# Mutating a minibinder against a UPF0235 protein

A loop proline, its side chain closed into a ring, stood out on the target, UPF0235 protein D6824_04595 from the PVC group.

Target sequence: MRVKAVPGASRNAVAGLLGDRLKVRVAAPAEGGKANEAIAALLARRLGVGRRDVQLVEGPTQPRKTFRVEGLSPAEVAARLNIAGPRAPS

Starting 93-residue minibinder: SKELKRNLKGVAGLFNWAIDGLKEEFIKAEKEKGVKFTFSQFRKAVKKTGVKNYKENAEDYPGVTLKDVEKVFKKMEKDIKKAFKKIEEARKQ

Co-folded model of the target and the binder:
Amino acid sequence: MRVKAVPGASRNAVAGLLGDRLKVRVAAPAEGGKANEAIAALLARRLGVGRRDVQLVEGPTQPRKTFRVEGLSPAEVAARLNIAGPRAPS
Amino acid sequence: SKELKRNLKGVAGLFNWAIDGLKEEFIKAEKEKGVKFTFSQFRKAVKKTGVKNYKENAEDYPGVTLKDVEKVFKKMEKDIKKAFKKIEEARKQ
């Protein structure tokens, strides 16, 4: 799962597609060390999988990130995130 | 302005990502190479990475100057120190 994370939101949320990347809004927490975890937890909740099933594999220090999602096909991931092509999910 | 405040909060988010990711990279590197990095080395890496992320994504932060970015970095000293303590704690495990 390729992601573009956008900081400065009031809370974490999936915001639709940006090209081949899922756009994710991220709150900027006061404590360091929680930003990547917050994204992984959001994805796990939205996909209905365990936190251990979502692992950051690329981009720990940059807005463009890649997460591995275990136990779901790409089609299942898209359906659960309500992604229908280049439009934002409803 | 309200929009500027939002964009400065976004820049703080870029530094949070740098802090979070570099903490994990430094822990891994210390274990793999048998070295101990200093706080100064970690702090410099956070600044460099966060500034680079801002420059590469400046269109997301209208009205923010590089001077503003440096002020945000300086305000995050406690967060940087907290992350470095986690690196030091990982040495004992």
């Amino acid at each position: 799962m390729r992601v573009k994370a956008v900081p400065g939101a009031s809370r974490n949320a999936v915001a639709g597609l940006l090209g081949d990347r899922l756009k994710v809004r991220v709150a900027a927490p006061a404590e360091g060390g929680k930003a990547n975890e917050a994204i992984a937890a959001l994805l796990a909740r939205r996909l209905g999988v365990g936190r251990r099933d979502v692992q950051l594999v690329e981009g720990p220090t940059q807005p463009r990130k890649t997460f591995r999602v275990e136990g779901l096909s790409p089609a299942e991931v898209a359906a659960r995130l309500n992604i229908a092509g280049p439009r934002a999910p409803s | 302005s309200k929009e500027l405040k939002r964009n400065l909060k976004g820049v703080a988010g870029l530094f949070n990502w740098a802090i979070d990711g570099l903490k994990e990279e430094f822990i891994k590197a210390e274990k793999e190479k048998g070295v101990k990095f200093t706080f100064s080395q970690f702090r410099k890496a956070v600044k460099k990475t966060g500034v680079k992320n801002y420059k590469e994504n400046a269109e997301d932060y209208p009205g923010v100057t590089l001077k503003d970015v440096e002020k945000v970095f300086k305000k995050m000293e406690k967060d940087i120190k907290k992350a470095f303590k986690k690196i030091e704690e990982a040495r004992k495990q």

All structures and binding effects here were computed, and would need confirming by experiment. Each mutant was compared with the parent sequence, the best design up to that point. Mutated residues always belonged to the binder.

## Serines in place of Asn16 and Glu25

Serines replaced an amide and an acid in helix 1, neither with assignable contacts, since the starting design had no reliable pose. Predicted binding hardly moved, and the parent sequence stayed.

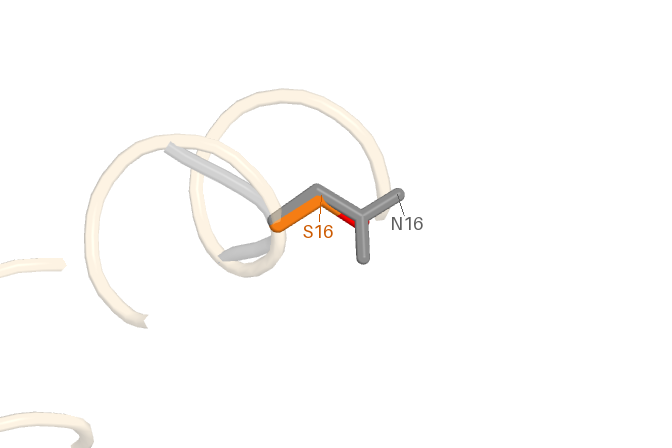
Serine (orange) in place of Asn16 (gray), with the old binder overlaid on the new pose and no target residue (otherwise blue) near enough to draw. These views use one predicted model apiece and draw its polar contacts as dashes; a bond that most other predictions lack is treated as absent in the text.

## Tyrosine in place of Glu25, phenylalanine in place of Asp60

Two acids, in helices 1 and 2, became aromatic. The pair was predicted to diminish binding, with no trustworthy pose to explain why.

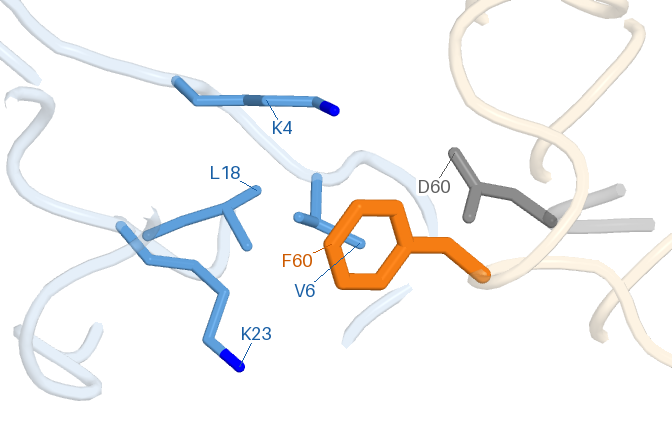
Phenylalanine in place of Asp60, with target Lys4, Val6, Leu18 and Lys23.

## Isoleucine in place of Ala18

A methyl group in helix 1 gave way to a larger, branched side chain. Predicted binding diminished, and the binder's placement remained uncertain.

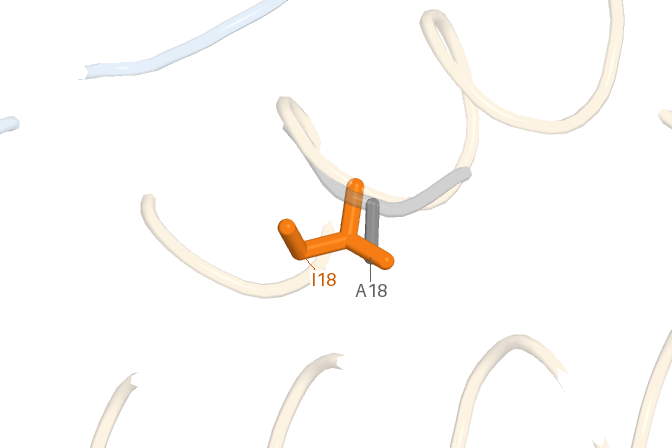
Isoleucine in place of Ala18, old binder overlaid on the new pose, with no target residue nearby.

## Lysine in place of Asn16, leucine in place of Asp60

This mutant added a positive charge to helix 1 and removed a negative one from helix 2. It was predicted to diminish binding, again without interpretable contacts.

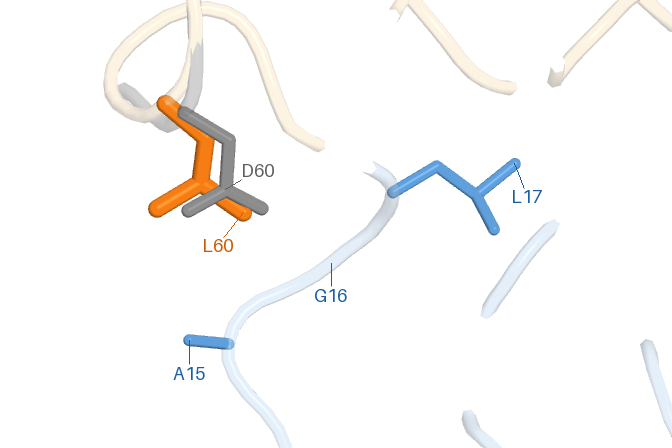
Leucine in place of Asp60, old binder overlaid on the new pose, with target Ala15, Gly16 and Leu17.

## Leucine in place of Tyr61

An aromatic loop residue became aliphatic. Modelled binding stayed about level, and the pose was unresolved.

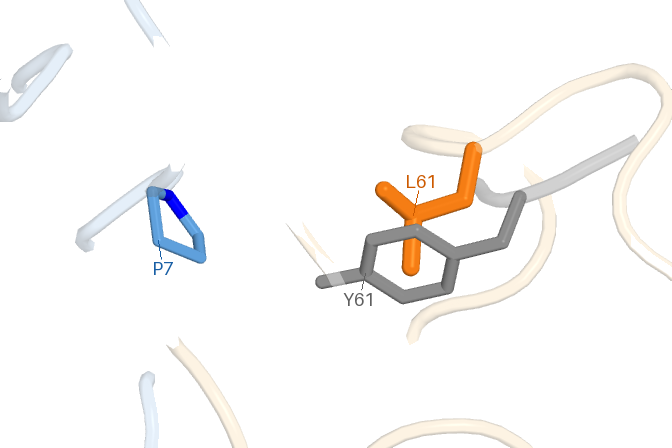
Leucine in place of Tyr61, with target Pro7.

## Isoleucine in place of Glu25, leucine in place of Asp79

Hydrophobic side chains replaced acids in helices 1 and 3. They made little difference to predicted binding and produced no dependable pose.

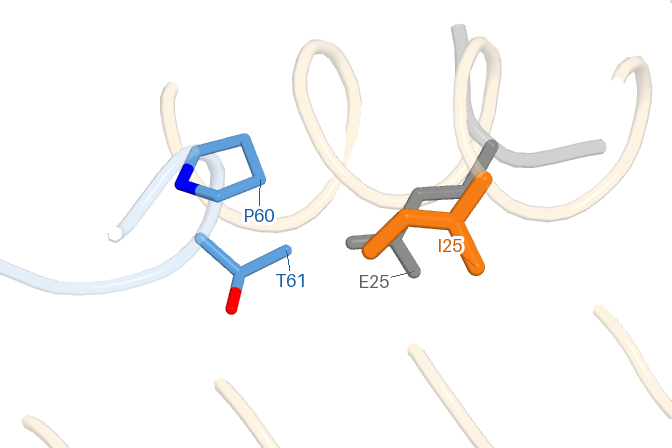
Isoleucine in place of Glu25, with target Pro60 and Thr61.

## Serine in place of Ala18

This mutation added a hydroxyl to helix 1. Binding was predicted to be much the same, with the docking still unclear.

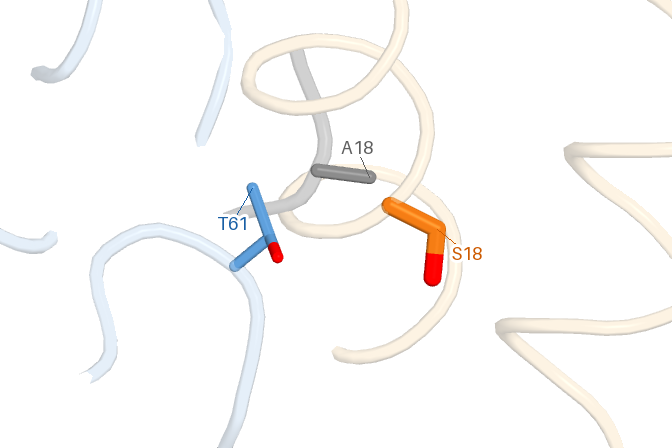
Serine in place of Ala18, with target Thr61.

## Serine in place of Asp79

Helix 3 traded an acid for a small neutral residue. Computed binding was essentially unchanged, so the starting design remained the parent sequence.

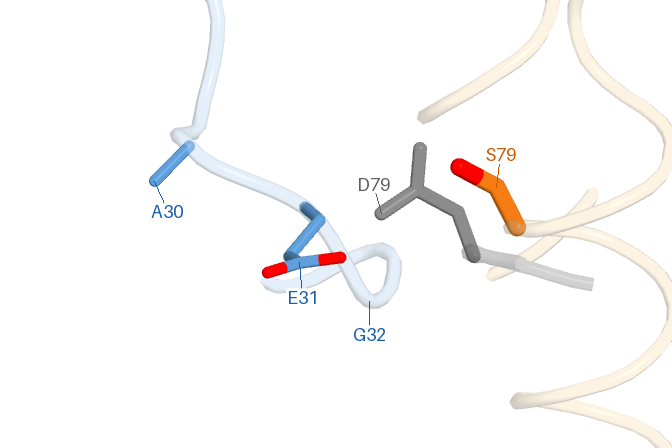
Serine in place of Asp79, with target Ala30, Glu31 and Gly32.

## Phenylalanine in place of Trp17

An indole in helix 1, without assignable partners, became a smaller phenyl ring. This mutation was predicted to boost binding greatly and was carried forward.

A well-defined pose emerged, with Phe17 nestled against target Ala5, Pro7, Val26, Ala35 and Pro63. These small nonpolar residues probably formed a pocket that suited one ring better than tryptophan's two.

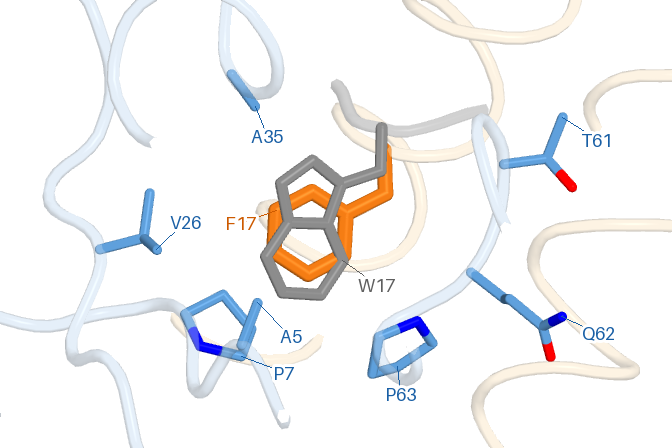
Phenylalanine in place of Trp17, with target residues including Ala5, Pro7, Val26, Ala35 and Pro63.

## Arginine in place of Phe17, threonine in place of Asp60

Phe17 had occupied that pocket, while Asp60 formed a salt bridge with target Lys4. Arginine and threonine together were predicted to diminish binding sharply. The pose became unreliable, plausibly from putting charge in a nonpolar site, losing the bridge, or both.

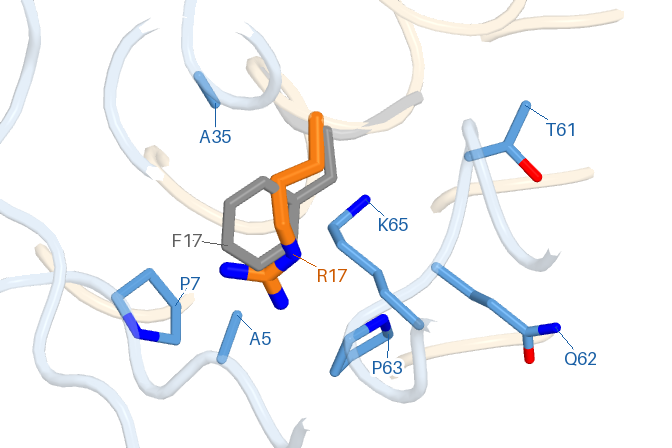
Arginine in place of Phe17, overlaid on the earlier pose, with target residues including Ala5, Pro7 and Pro63.

## Valine in place of Leu14

Valine shortened a helix 1 side chain that had rested against target Pro7 and Pro63. Predicted binding diminished greatly. Val14 only grazed Pro7, suggesting that leucine's extra reach was needed to cover both rings.

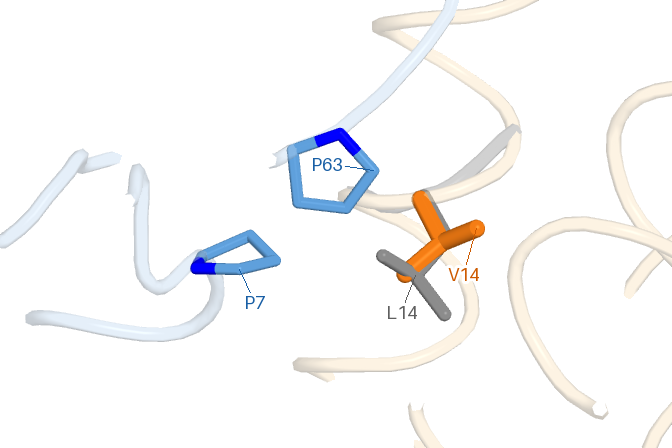
Valine in place of Leu14, with target Pro7 and Pro63.

## Leucine in place of Phe17, tyrosine in place of Gly21

Leucine replaced the pocket's phenyl ring, and tyrosine a glycine one turn along that had brushed target Asn36, Pro60 and Thr61. The mutant was predicted to diminish binding severely and had no convincing pose. Leucine may have underfilled the pocket, or tyrosine crowded the interface.

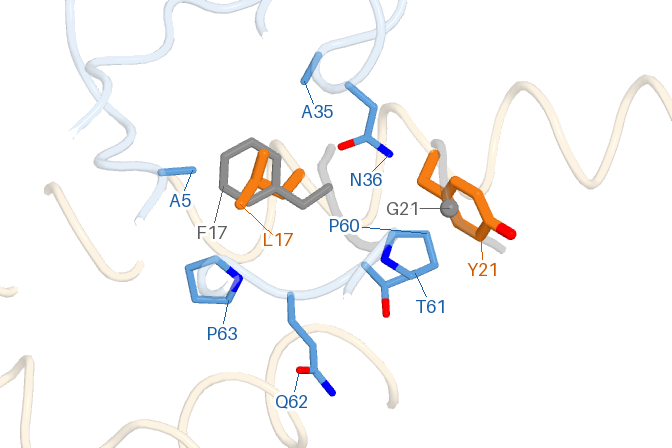
Leucine in place of Phe17 and tyrosine in place of Gly21, with target residues including Ala35, Asn36 and Thr61.

## Asparagine in place of Asp20, aspartate in place of Asn53

Asp20 in helix 1 had lain against target Gly33, Lys34 and Asn36, hydrogen-bonding to the backbone of Ala35 and Asn36 and to the latter's side chain. Asn53 in helix 2 had bonded to target Thr61's backbone and touched Gln62 and Pro63.

Swapping acid and amide greatly diminished predicted binding and left no reliable pose. Asp20's charge probably suited backbone NH groups at the start of the target helix, while aspartate at 53 could not donate a hydrogen bond. Either mutation could have been responsible.

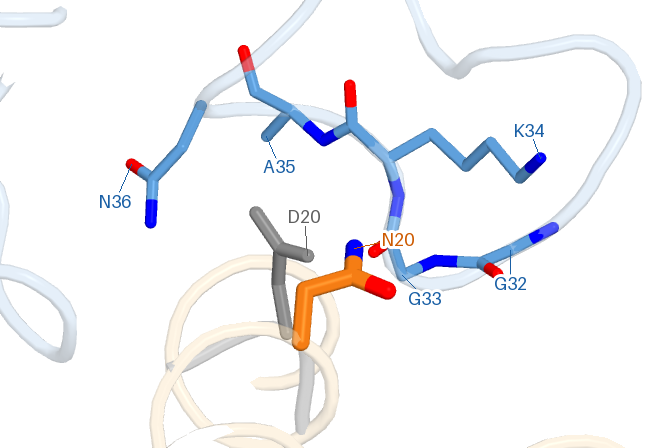
Asparagine in place of Asp20, overlaid on the earlier pose, with target Gly32 through Asn36.

## Aspartate in place of Asn53, tyrosine in place of Glu56

In helix 2, Asn53 had held the target's Thr61 loop, whereas Glu56 only skimmed its Gln62. Modelled binding diminished steeply, and the placement became uncertain. A second loss involving Asp53 pointed toward the missing amide, though tyrosine's bulk could also have mattered.

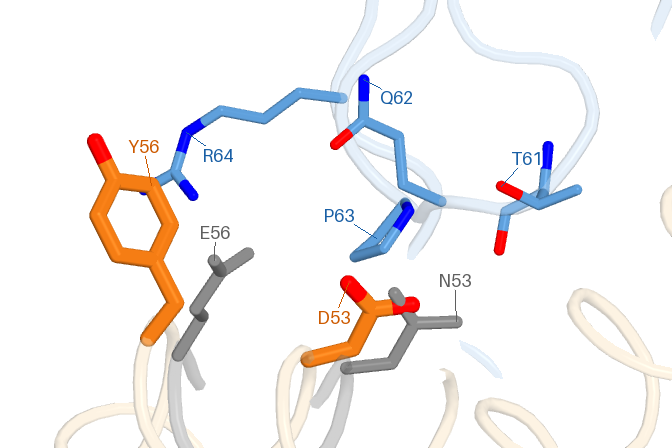
Aspartate in place of Asn53 and tyrosine in place of Glu56, with target Thr61 through Arg64.

## Aspartate in place of Asn57, glutamate in place of Leu66

Asn57 in helix 2 had hydrogen-bonded to target Lys4; Leu66 in helix 3 had no lasting target contact. The two acids were predicted to boost binding, and this mutant became the parent sequence.

Asp57 formed salt bridges with target Lys4 and Arg64, and binder Asn16 gained contact with target Pro29. Charge complementarity was the likeliest reason, although Glu66, still without a steady partner, may have contributed indirectly.

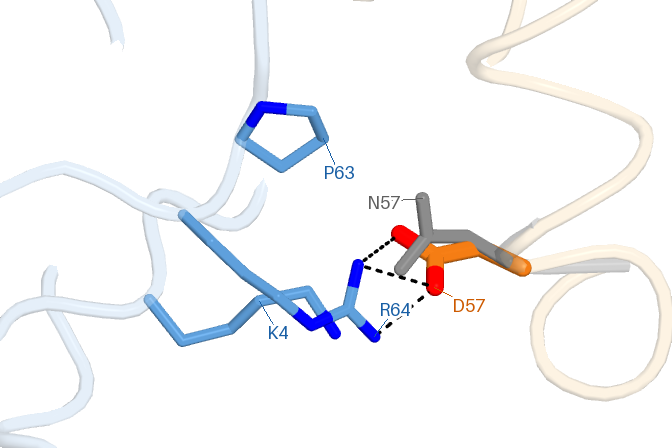
Aspartate in place of Asn57, with target Lys4, Pro63 and Arg64.

## Glutamine in place of Gly13, lysine in place of Leu14

In helix 1, Gly13 had lightly touched target Pro7, and Leu14 had covered Pro7 and Pro63. Long polar replacements were predicted to diminish binding heavily. No dependable pose remained, perhaps because glutamine lacked room or lysine's charge suited the prolines poorly.

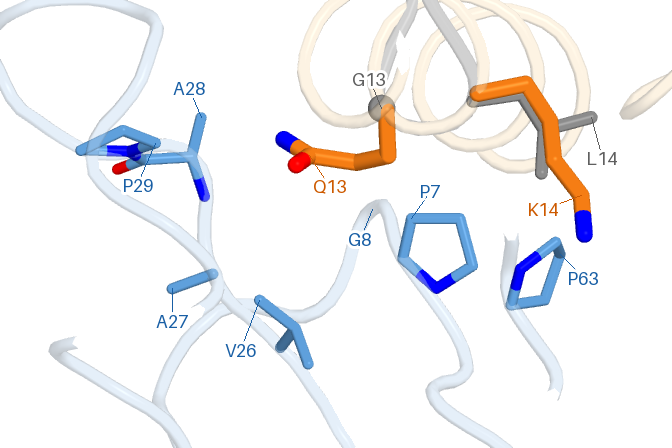
Glutamine in place of Gly13 and lysine in place of Leu14, overlaid on the earlier pose, with target residues including Pro7, Pro29 and Pro63.

## Tryptophan in place of Phe17, glutamate in place of Asn53

Tryptophan returned where Phe17 had filled the pocket, and an acid replaced the amide bonded to target Thr61. Predicted binding was greatly diminished.

The binder shifted. Trp17 lost target Val26 but reached Ala30, Thr61, Gln62 and Lys65, and Glu53 formed a salt bridge with target Arg64. Binder Asp60 gained target Val6 and a bridge to Lys23. However, binder Asn16 left target Pro29, and Asp20 traded target Gly33 and Lys34 for Thr61. Either mutation may have displaced the binder, and the new contacts apparently did not compensate.

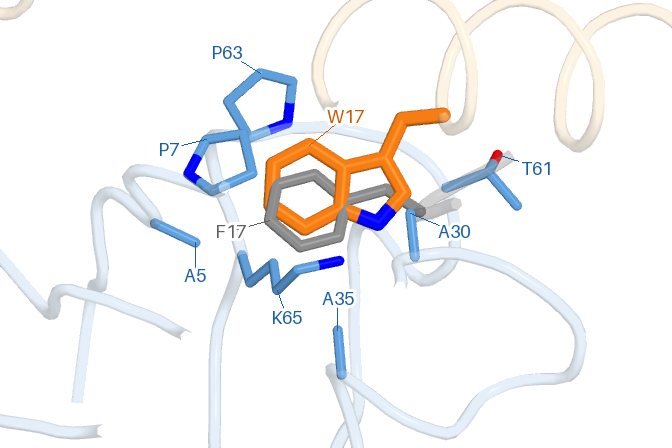
Tryptophan in place of Phe17, with target residues including Pro7, Ala30, Pro63 and Lys65.

## What this target wants from a binder

The best design carried phenylalanine in place of Trp17, aspartate in place of Asn57 and glutamate in place of Leu66, and was predicted to bind far better than the start.

Its sequence: SKELKRNLKGVAGLFNFAIDGLKEEFIKAEKEKGVKFTFSQFRKAVKKTGVKNYKEDAEDYPGVTEKDVEKVFKKMEKDIKKAFKKIEEARKQ

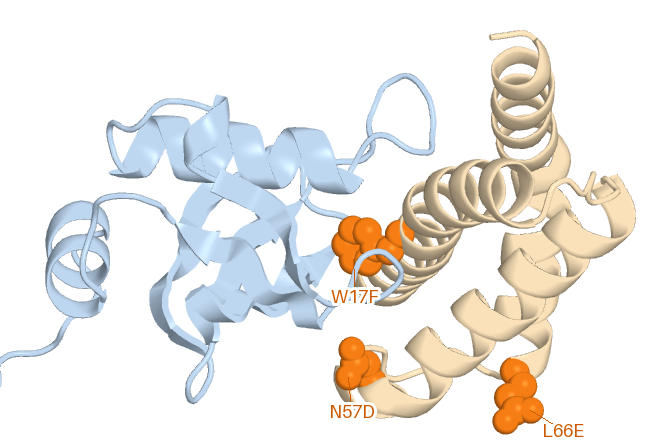
The final complex, target pale blue and binder pale orange, with mutated side chains as orange spheres.

The predictions favored a closely fitted nonpolar core: phenylalanine at binder position 17 and leucine at 14, both against target Pro7 and Pro63. Single mutations supported each choice.

Around that core they favored Asp20 at the start of the target helix, neutral Asn53 against the Thr61 loop, and acids at 57 and 60 facing target Lys4, with Asp57 also reaching Arg64. These preferences rested on contacts and paired mutations, so were less certain. In the final model, binder Asn16 and Lys23 also hydrogen-bonded to target Gly33's backbone, and binder Leu22 leaned on target Thr61.

The predictions argued against tryptophan at 17 and valine at 14 and, more tentatively, against charge at either position, leucine at 17, acids at 53, and bulky replacements for Gly13 or Gly21.